Researcher: The antibody Fv covers a patch of loops and short helices on a Bacilli oxidoreductase of the aldo/keto reductase family.

Target: MFLIHWPGSDAFEDSWKALEELYAVGKIKAIGVSNFQIQHLEKLFTFAKVIPAINQIELHPKLSQLELRKYSESKDIKIQAWSPLMQGKLLSNPIIESIATHHNKSTAQIILRWDVQQDILLNVKSTHIERMHNNADIFDFELTDNEMNQLNELNEDLRVGPDPDSFDFE

Starting heavy and light chains: VH: QVQLVQSGAEVKKPGSSVKVSCKASGYTRNDGEFNWVRQAPGQGLEWMGRVILLLDLEDYAEKFKKRVTITADKSTSTAYMELSSLRSEDTAVYYCARTVPSPTPKVYWGQGTLVTVSS VL: EIVLTQSPDFQSVTPKEKVTITCSANSAVKFVYWYQQKPDQSPKLWVHGTSNLQSGVPSRFSGSGSGTDFTLTINSLEAEDAATYYCHHKSNGLRTFGGGTKVEIK

Computed backbone of the complex, before any changes:
Amino acid sequence: MFLIHWPGSDAFEDSWKALEELYAVGKIKAIGVSNFQIQHLEKLFTFAKVIPAINQIELHPKLSQLELRKYSESKDIKIQAWSPLMQGKLLSNPIIESIATHHNKSTAQIILRWDVQQDILLNVKSTHIERMHNNADIFDFELTDNEMNQLNELNEDLRVGPDPDSFDFE
Amino acid sequence: QVQLVQSGAEVKKPGSSVKVSCKASGYTRNDGEFNWVRQAPGQGLEWMGRVILLLDLEDYAEKFKKRVTITADKSTSTAYMELSSLRSEDTAVYYCARTVPSPTPKVYWGQGTLVTVSS
Amino acid sequence: EIVLTQSPDFQSVTPKEKVTITCSANSAVKFVYWYQQKPDQSPKLWVHGTSNLQSGVPSRFSGSGSGTDFTLTINSLEAEDAATYYCHHKSNGLRTFGGGTKVEIK
């Protein structure tokens, strides 16, 4: 799968059309975007012939991105999270630790399960094989509605990476 | 309502292979995992391996890694365990167990399949 | 890899008396599971998360422990509790069972 990594100020139209040509001739199997906000997706739809398969965004309990997720779902775009653990900063959160203790899981596994229950795509593949196997041990339990609400209440719209709306990376 | 039904007992010769099936019913999602566990006569439980359905990810106990293959068919909700190069010490009851996502841990077990390895 | 060692291998216990089963790991683990297996039956998950009883498990059962040492206790043994009990651990994609403890009514 090939992605446009950042929307930039105005440069992605030509890049997307180039990806669409490769997709149409079968040279690549899927195309998508990364770090696109609603306004970037709306601009994309003014010229796109192919719907992005995914939008890969910063997503974790302190930045749940509910509005962007609802918009993307309405357009059949899957969301994939980067930095789902907030670069490790959520591993000591007392709410997440309490839920982890209740399910006999790690705090990392609670956060990854929270993503799975919301149809957020995960990259369980890793360069560290032990971490990959632990990340995959999230399909043997389920968070309750109350636990999902507790995790959703952690949202502060807090980014650890760059804000795509206020920063031009291209 | 979730039921796991395994294939019937088998008698095998040393050096051959056996493939045991385990069909799940009463659960409509393709999530969770299948585990295979064996028990030799008068002995304890021995984990062999597992497959995670959504990921097609397998893990095997080191003892069995070179001789066991665990697969699943999502369209029939059936897991398979194939053990090759059979020896007399592989005579055991072979169980499948399915873990499904649940707020409280739930594990469903098949009835077991006796595999006898004798000349 | 994690190795679980159970003790004792076998207990014959007078009805109403206390049964204690131990499970020792070769390195620290966060929690264990306990399974009950009766003759000619499939195992049943009995305790999860070291101390949480499965639905339908009588309150005379309790689990405890941390680090490398875990216990399953039956405070007053009943006839239906005669079974083999296994401790169990899951981590890094791997699973392991203890050797089992057979409990009989004297």

What holds them together?

Modeller: Nothing here has been made or assayed; structures and binding effects alike are predictions. Numbering is sequential along each chain, and residues not marked heavy or light are the target's. Heavy CDR-H2 packs around Phe139, while heavy Arg50, light Arg95 and light Lys90 pair with Asp137 and Asp140. Each round is compared with the reference, the best design so far.

Researcher: Heavy Leu55 packs against Ala136 and Phe139, and heavy Thr99 in CDR-H3 against Asp140. Would dropping heavy leucine 55 to glycine plus heavy threonine 99 to glycine mean missing a better binder?

Modeller: No, predicted binding declines sharply, and no reliable pose emerges. Glycines probably sacrifice packing and loosen the loops, though either replacement could be responsible.

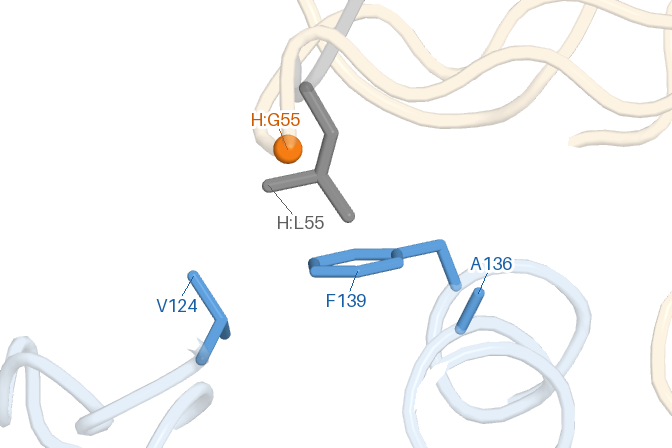
Heavy leucine 55 to glycine near Val124, Ala136 and Phe139, with the old side chain gray, the new orange and target residues blue. These views use one predicted model apiece and draw its polar contacts as dashes; the discussion ignores those that don't recur across predictions.

Researcher: Heavy Pro103 rests on Glu142. Suppose heavy proline 103 to alanine were present. Would the binder be poorer?

Modeller: No, it is predicted to be about as good. Alanine only grazes His103 and Glu142, so that packing seems dispensable.

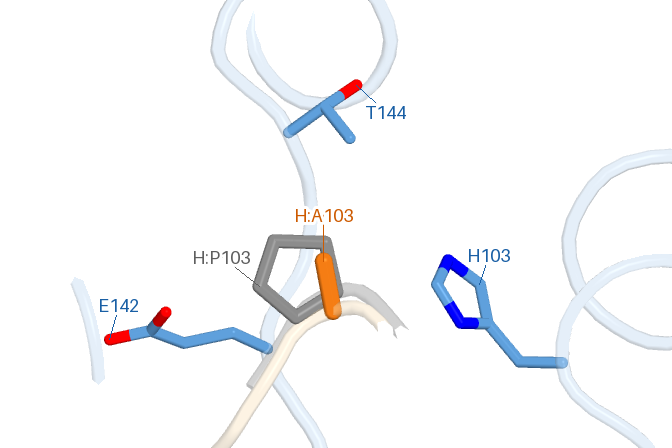
Heavy proline 103 to alanine near His103, Glu142 and Thr144.

Researcher: Heavy Arg50 in CDR-H2 forms a salt bridge with Asp137. Is binding enhanced by heavy arginine 50 to tyrosine?

Modeller: No, greatly diminished in the prediction, with no settled pose. This acidic patch may need arginine's charge and flexible reach.

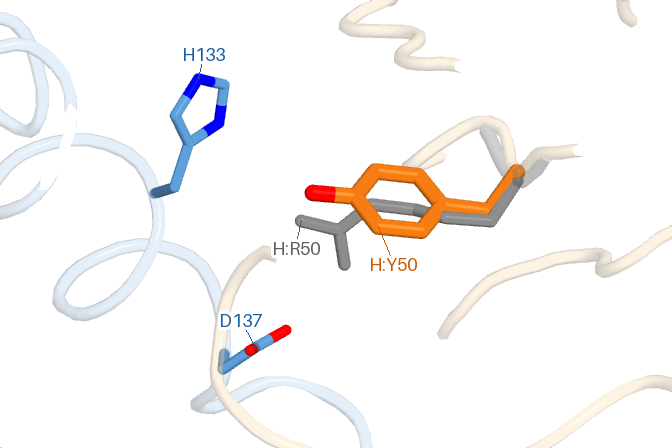
Heavy arginine 50 to tyrosine, overlaid on the reference pose near His133 and Asp137.

Researcher: Heavy Pro101 in CDR-H3 packs against Arg113 and Phe139; light Lys30 in CDR-L1 has no steady contact. Does heavy proline 101 to tyrosine with light lysine 30 to tryptophan do anything?

Modeller: Yes, it weakens predicted binding severely, leaving the pose uncertain. Either large ring might crowd the interface.

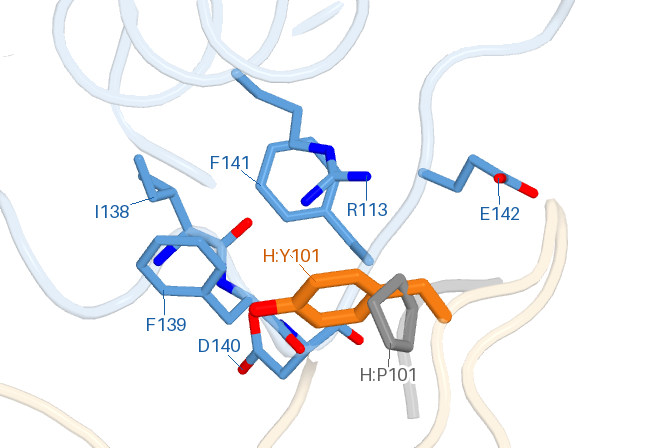
Heavy proline 101 to tyrosine, overlaid on the reference pose near Arg113 and Ile138 through Glu142.

Researcher: Evaluate heavy proline 101 to valine alone, at that same contact.

Modeller: Predicted affinity decreases steeply, again without a reliable pose. Since even valine is not tolerated, proline's hold on the loop's shape probably matters.

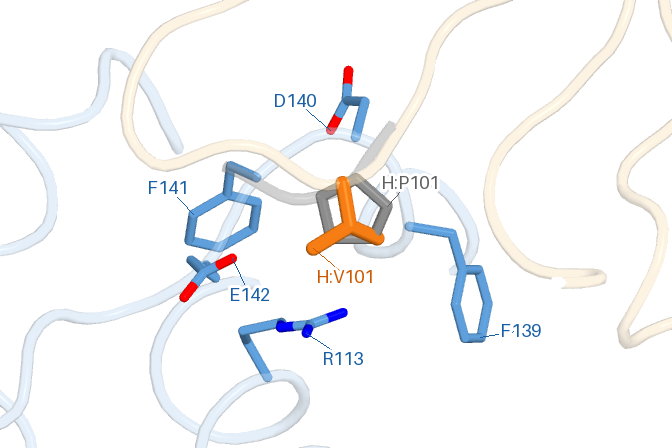
Heavy proline 101 to valine near Arg113 and Phe139 through Glu142.

Researcher: Heavy Arg29 in CDR-H1 brushes Glu142. Would I miss a better binder by dropping heavy arginine 29 to histidine?

Modeller: No, predicted binding is about the same. Histidine makes no steady contact, and there is apparently little to lose in this pose.

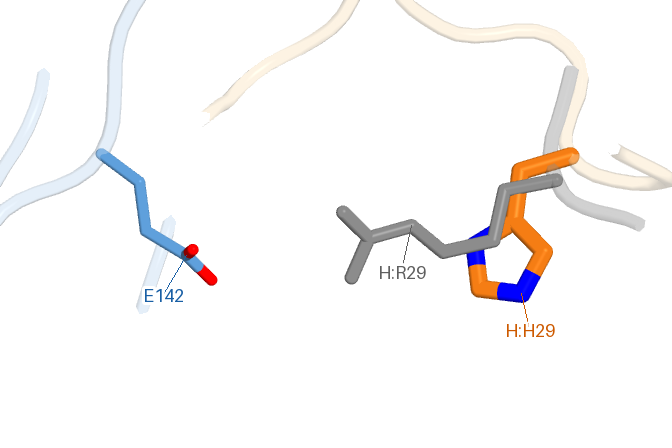
Heavy arginine 29 to histidine near Glu142.

Researcher: Heavy Ser102 in CDR-H3 hydrogen-bonds to Glu142, backbone to backbone. Would heavy serine 102 to asparagine make a poorer binder?

Modeller: No, a comparable one is expected. The bond persists, so asparagine seems to fit.

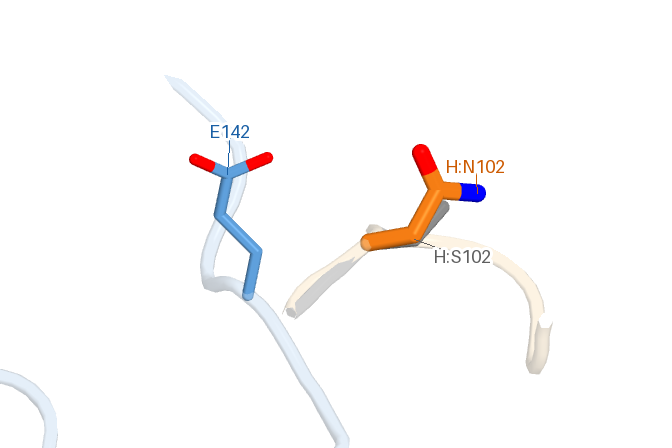
Heavy serine 102 to asparagine near Glu142.

Researcher: Heavy Asp59 packs against and hydrogen-bonds to His133; light Phe31 lies against Asn104. Does heavy aspartate 59 to glutamate with light phenylalanine 31 to glycine enhance binding?

Modeller: No, it is essentially unaltered in the prediction. Glutamate keeps both contacts, and glycine's backbone bonds to Asn104. Light Arg95 gains a salt bridge with Asp140, but heavy Glu33 nears that like charge and light Asn92 loses its backbone bond to Asn134. These may cancel.

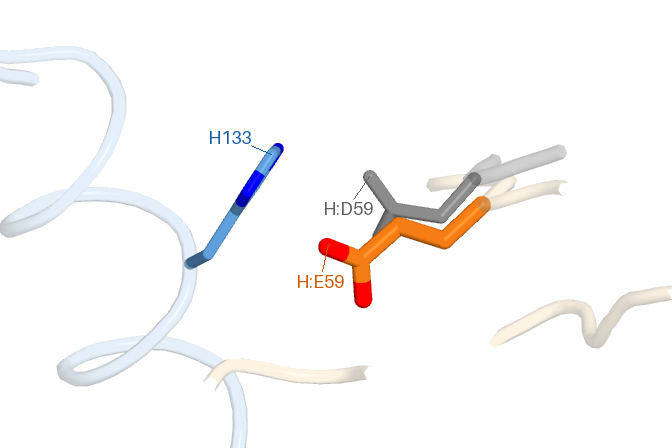
Heavy aspartate 59 to glutamate near His133.

Researcher: Back at the backbone bond with Glu142, does heavy serine 102 to tyrosine do anything?

Modeller: Yes, it weakens predicted binding, and the pose becomes uncertain. The ring may be too bulky.

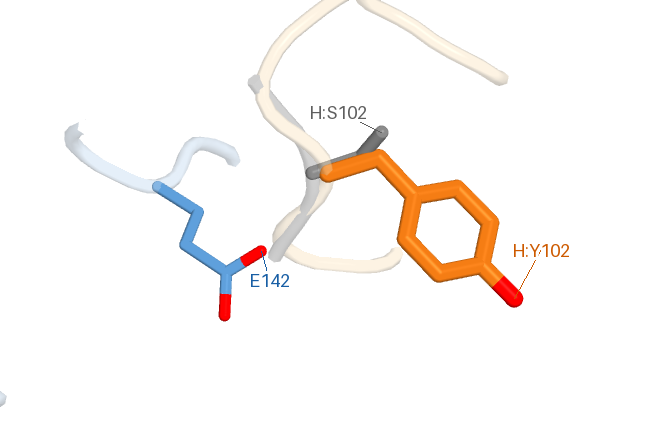
Heavy serine 102 to tyrosine near Glu142.

Researcher: Heavy Ile52 and heavy Leu55 both pack against Ala136 and Phe139. Evaluate heavy isoleucine 52 to threonine with heavy leucine 55 to tyrosine.

Modeller: Predicted affinity increases, making this the reference. The pose shifts: threonine bonds to Asn134, while tyrosine bonds to His133 and packs against Leu122, Glu130 and Phe139. Light Asn92 gains a backbone bond to Asp137, although heavy Arg50 loses its salt bridge. Side chains that both pack and hydrogen-bond may suit this partly polar surface, but neither earns the credit alone.

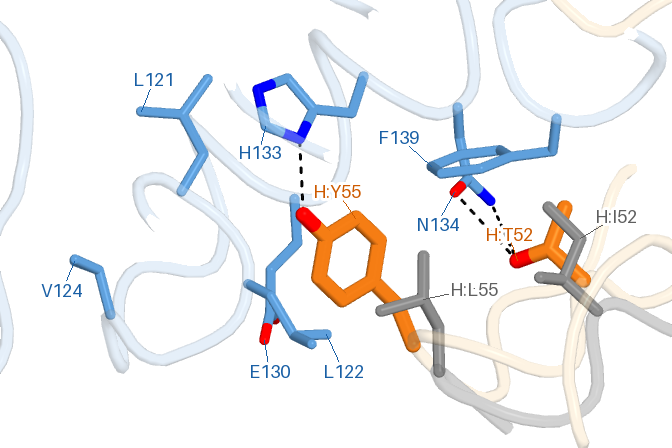
Heavy isoleucine 52 to threonine and leucine 55 to tyrosine near Leu122, His133, Asn134 and Phe139.

Researcher: Given those contacts of heavy Tyr55, would dropping heavy tyrosine 55 to phenylalanine mean missing a better binder?

Modeller: No, predicted binding declines. The ring packs against Leu122, Ala136, Ile138 and Phe139, but the His133 bond disappears and the pose shifts. The hydroxyl probably helps position the loop.

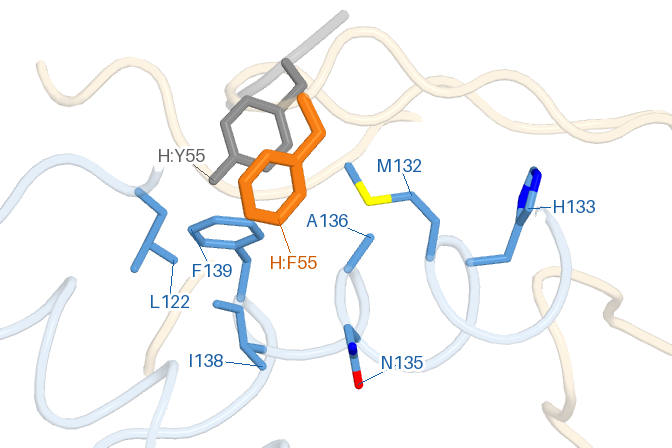
Heavy tyrosine 55 to phenylalanine near Leu122, His133, Ala136, Ile138 and Phe139.

Researcher: Light Lys30 now skims Ser106. Suppose light lysine 30 to arginine were present. Would the binder be poorer?

Modeller: No, it is predicted to be better, and becomes the reference. Arginine only skims Lys105 and Ser106, which hardly explains the gain. Elsewhere, heavy Arg50 bonds to Ala136's backbone, heavy Leu57 meets Phe139 and heavy Pro101 meets Phe141.

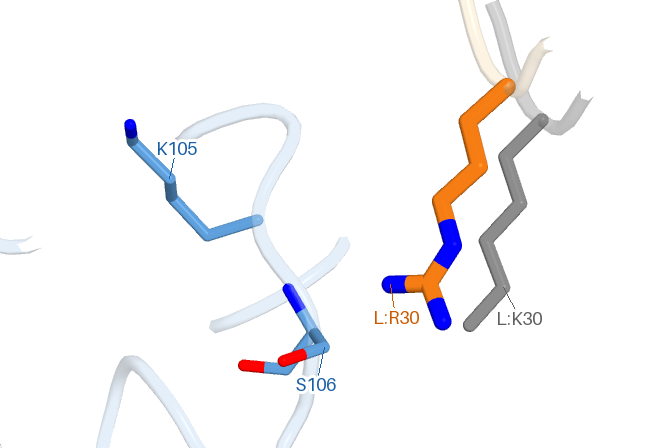
Light lysine 30 to arginine near Lys105 and Ser106.

Researcher: Heavy Leu57 in CDR-H2 packs against Lys125 and Phe139. Is binding enhanced by heavy leucine 57 to isoleucine?

Modeller: No, predicted binding is diminished. Isoleucine trades Lys125 for Asn134, and heavy Arg50 swaps its Ala136 bond for the Asp137 salt bridge. Branching nearer the backbone may fit less well.

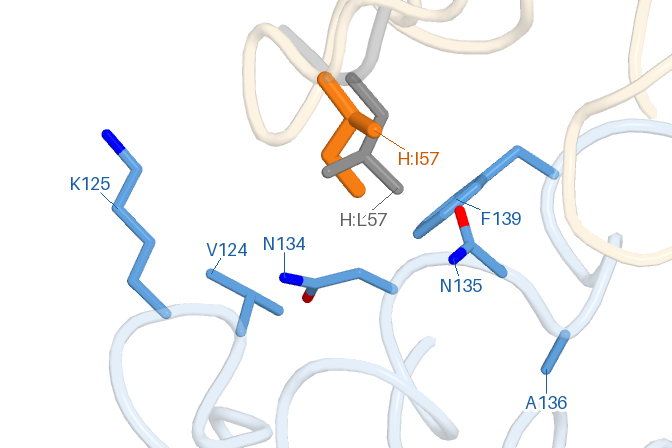
Heavy leucine 57 to isoleucine near Lys125, Asn134 and Phe139.

Researcher: Heavy Arg50 bonds to Ala136's backbone, and light Asn52 in CDR-L2 grazes Asn104. Does heavy arginine 50 to tyrosine with light asparagine 52 to lysine do anything?

Modeller: Yes, it greatly weakens predicted binding, with no dependable pose. Tyrosine is the likelier cause, given its earlier effect alone.

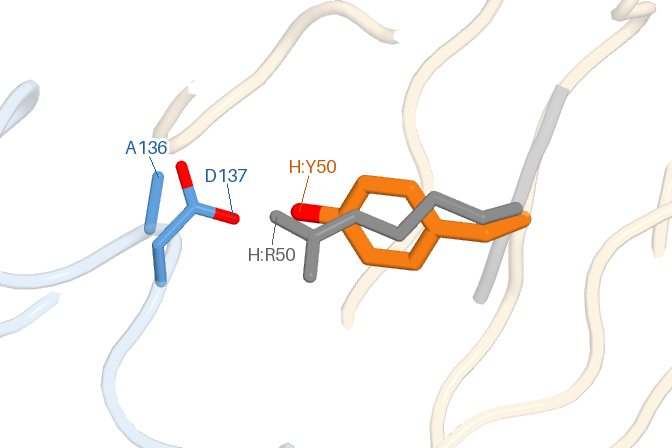
Heavy arginine 50 to tyrosine, overlaid on the reference pose near Ala136 and Asp137.

Researcher: Heavy Ser102 still bonds to Glu142. Evaluate heavy serine 102 to methionine.

Modeller: Predicted affinity decreases sharply. That bond survives, but the pose shifts, and heavy Tyr55 loses its hold on Leu122's backbone and Val124. The longer side chain may push the binder out of register.

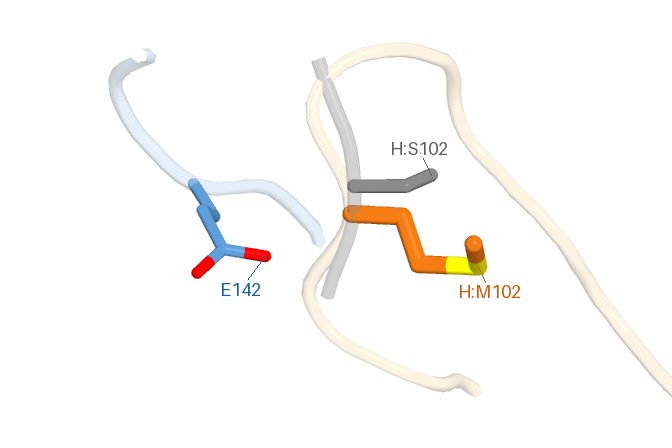
Heavy serine 102 to methionine near Glu142.

Researcher: Consider the same serine and light His48, a framework residue with no steady contact. Would I miss a better binder by dropping heavy serine 102 to threonine with light histidine 48 to glutamine?

Modeller: No, predicted binding declines. The Glu142 bond remains, glutamine makes no steady contact and CDR-H3 even gains packing, so the contacts explain neither the loss nor which replacement causes it.

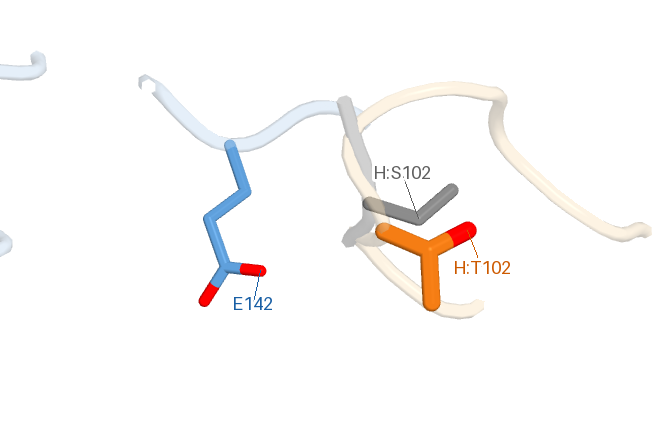
Heavy serine 102 to threonine near Glu142.

Researcher: Heavy Arg29 now forms a salt bridge with Glu142 while sitting near the like-charged Arg113. Would heavy arginine 29 to lysine make a poorer binder?

Modeller: No, a better one is predicted, and it becomes the reference. Lysine makes no steady contact, but heavy Asp31 gains a salt bridge with Arg113. Relieving the repulsion may allow this; histidine, which changed little, was tried in the earlier pose.

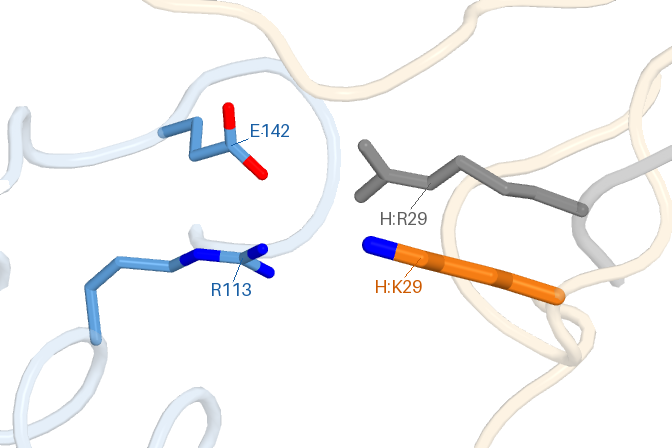
Heavy arginine 29 to lysine near Arg113 and Glu142.

Researcher: Which design is best overall?

Modeller: This one, with heavy Lys29, Thr52 and Tyr55 and light Arg30. It is predicted to bind far better than the start, with moderate confidence in its interface.

Final design: VH: QVQLVQSGAEVKKPGSSVKVSCKASGYTKNDGEFNWVRQAPGQGLEWMGRVTLLYDLEDYAEKFKKRVTITADKSTSTAYMELSSLRSEDTAVYYCARTVPSPTPKVYWGQGTLVTVSS VL: EIVLTQSPDFQSVTPKEKVTITCSANSAVRFVYWYQQKPDQSPKLWVHGTSNLQSGVPSRFSGSGSGTDFTLTINSLEAEDAATYYCHHKSNGLRTFGGGTKVEIK

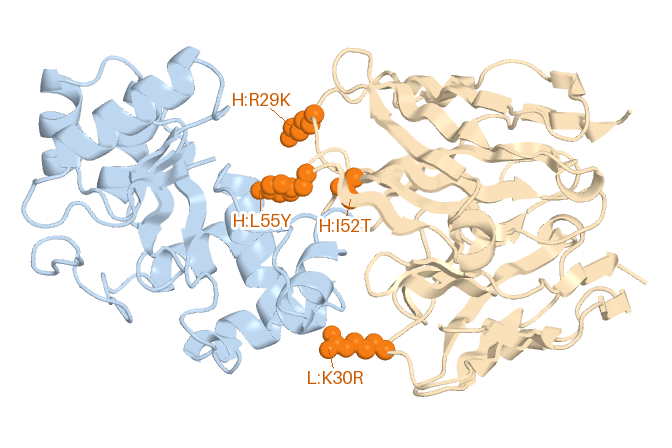
The final complex, target pale blue and binder pale orange, with changed side chains as orange spheres.

Researcher: What does this target want from a binder?

Modeller: The predictions favor surrounding Phe139 and Val124 with heavy Thr52, Leu54, Tyr55 and Leu57, with the tyrosine also bonding to Leu122's backbone. They favor positive charges at light Arg95 and Lys90 for Asp137 and Asp140, heavy Arg50 reaching Ala136's backbone, and heavy Asp31 opposite Arg113. CDR-H3 does best with rigid heavy Pro101 against Phe141 and small heavy Ser102 bonded to Glu142. They disfavor tyrosine at heavy 50, replacing heavy Pro101, long or aromatic side chains at heavy 102, isoleucine at heavy 57, removing heavy Tyr55's hydroxyl and, probably, positive charge close to Arg113.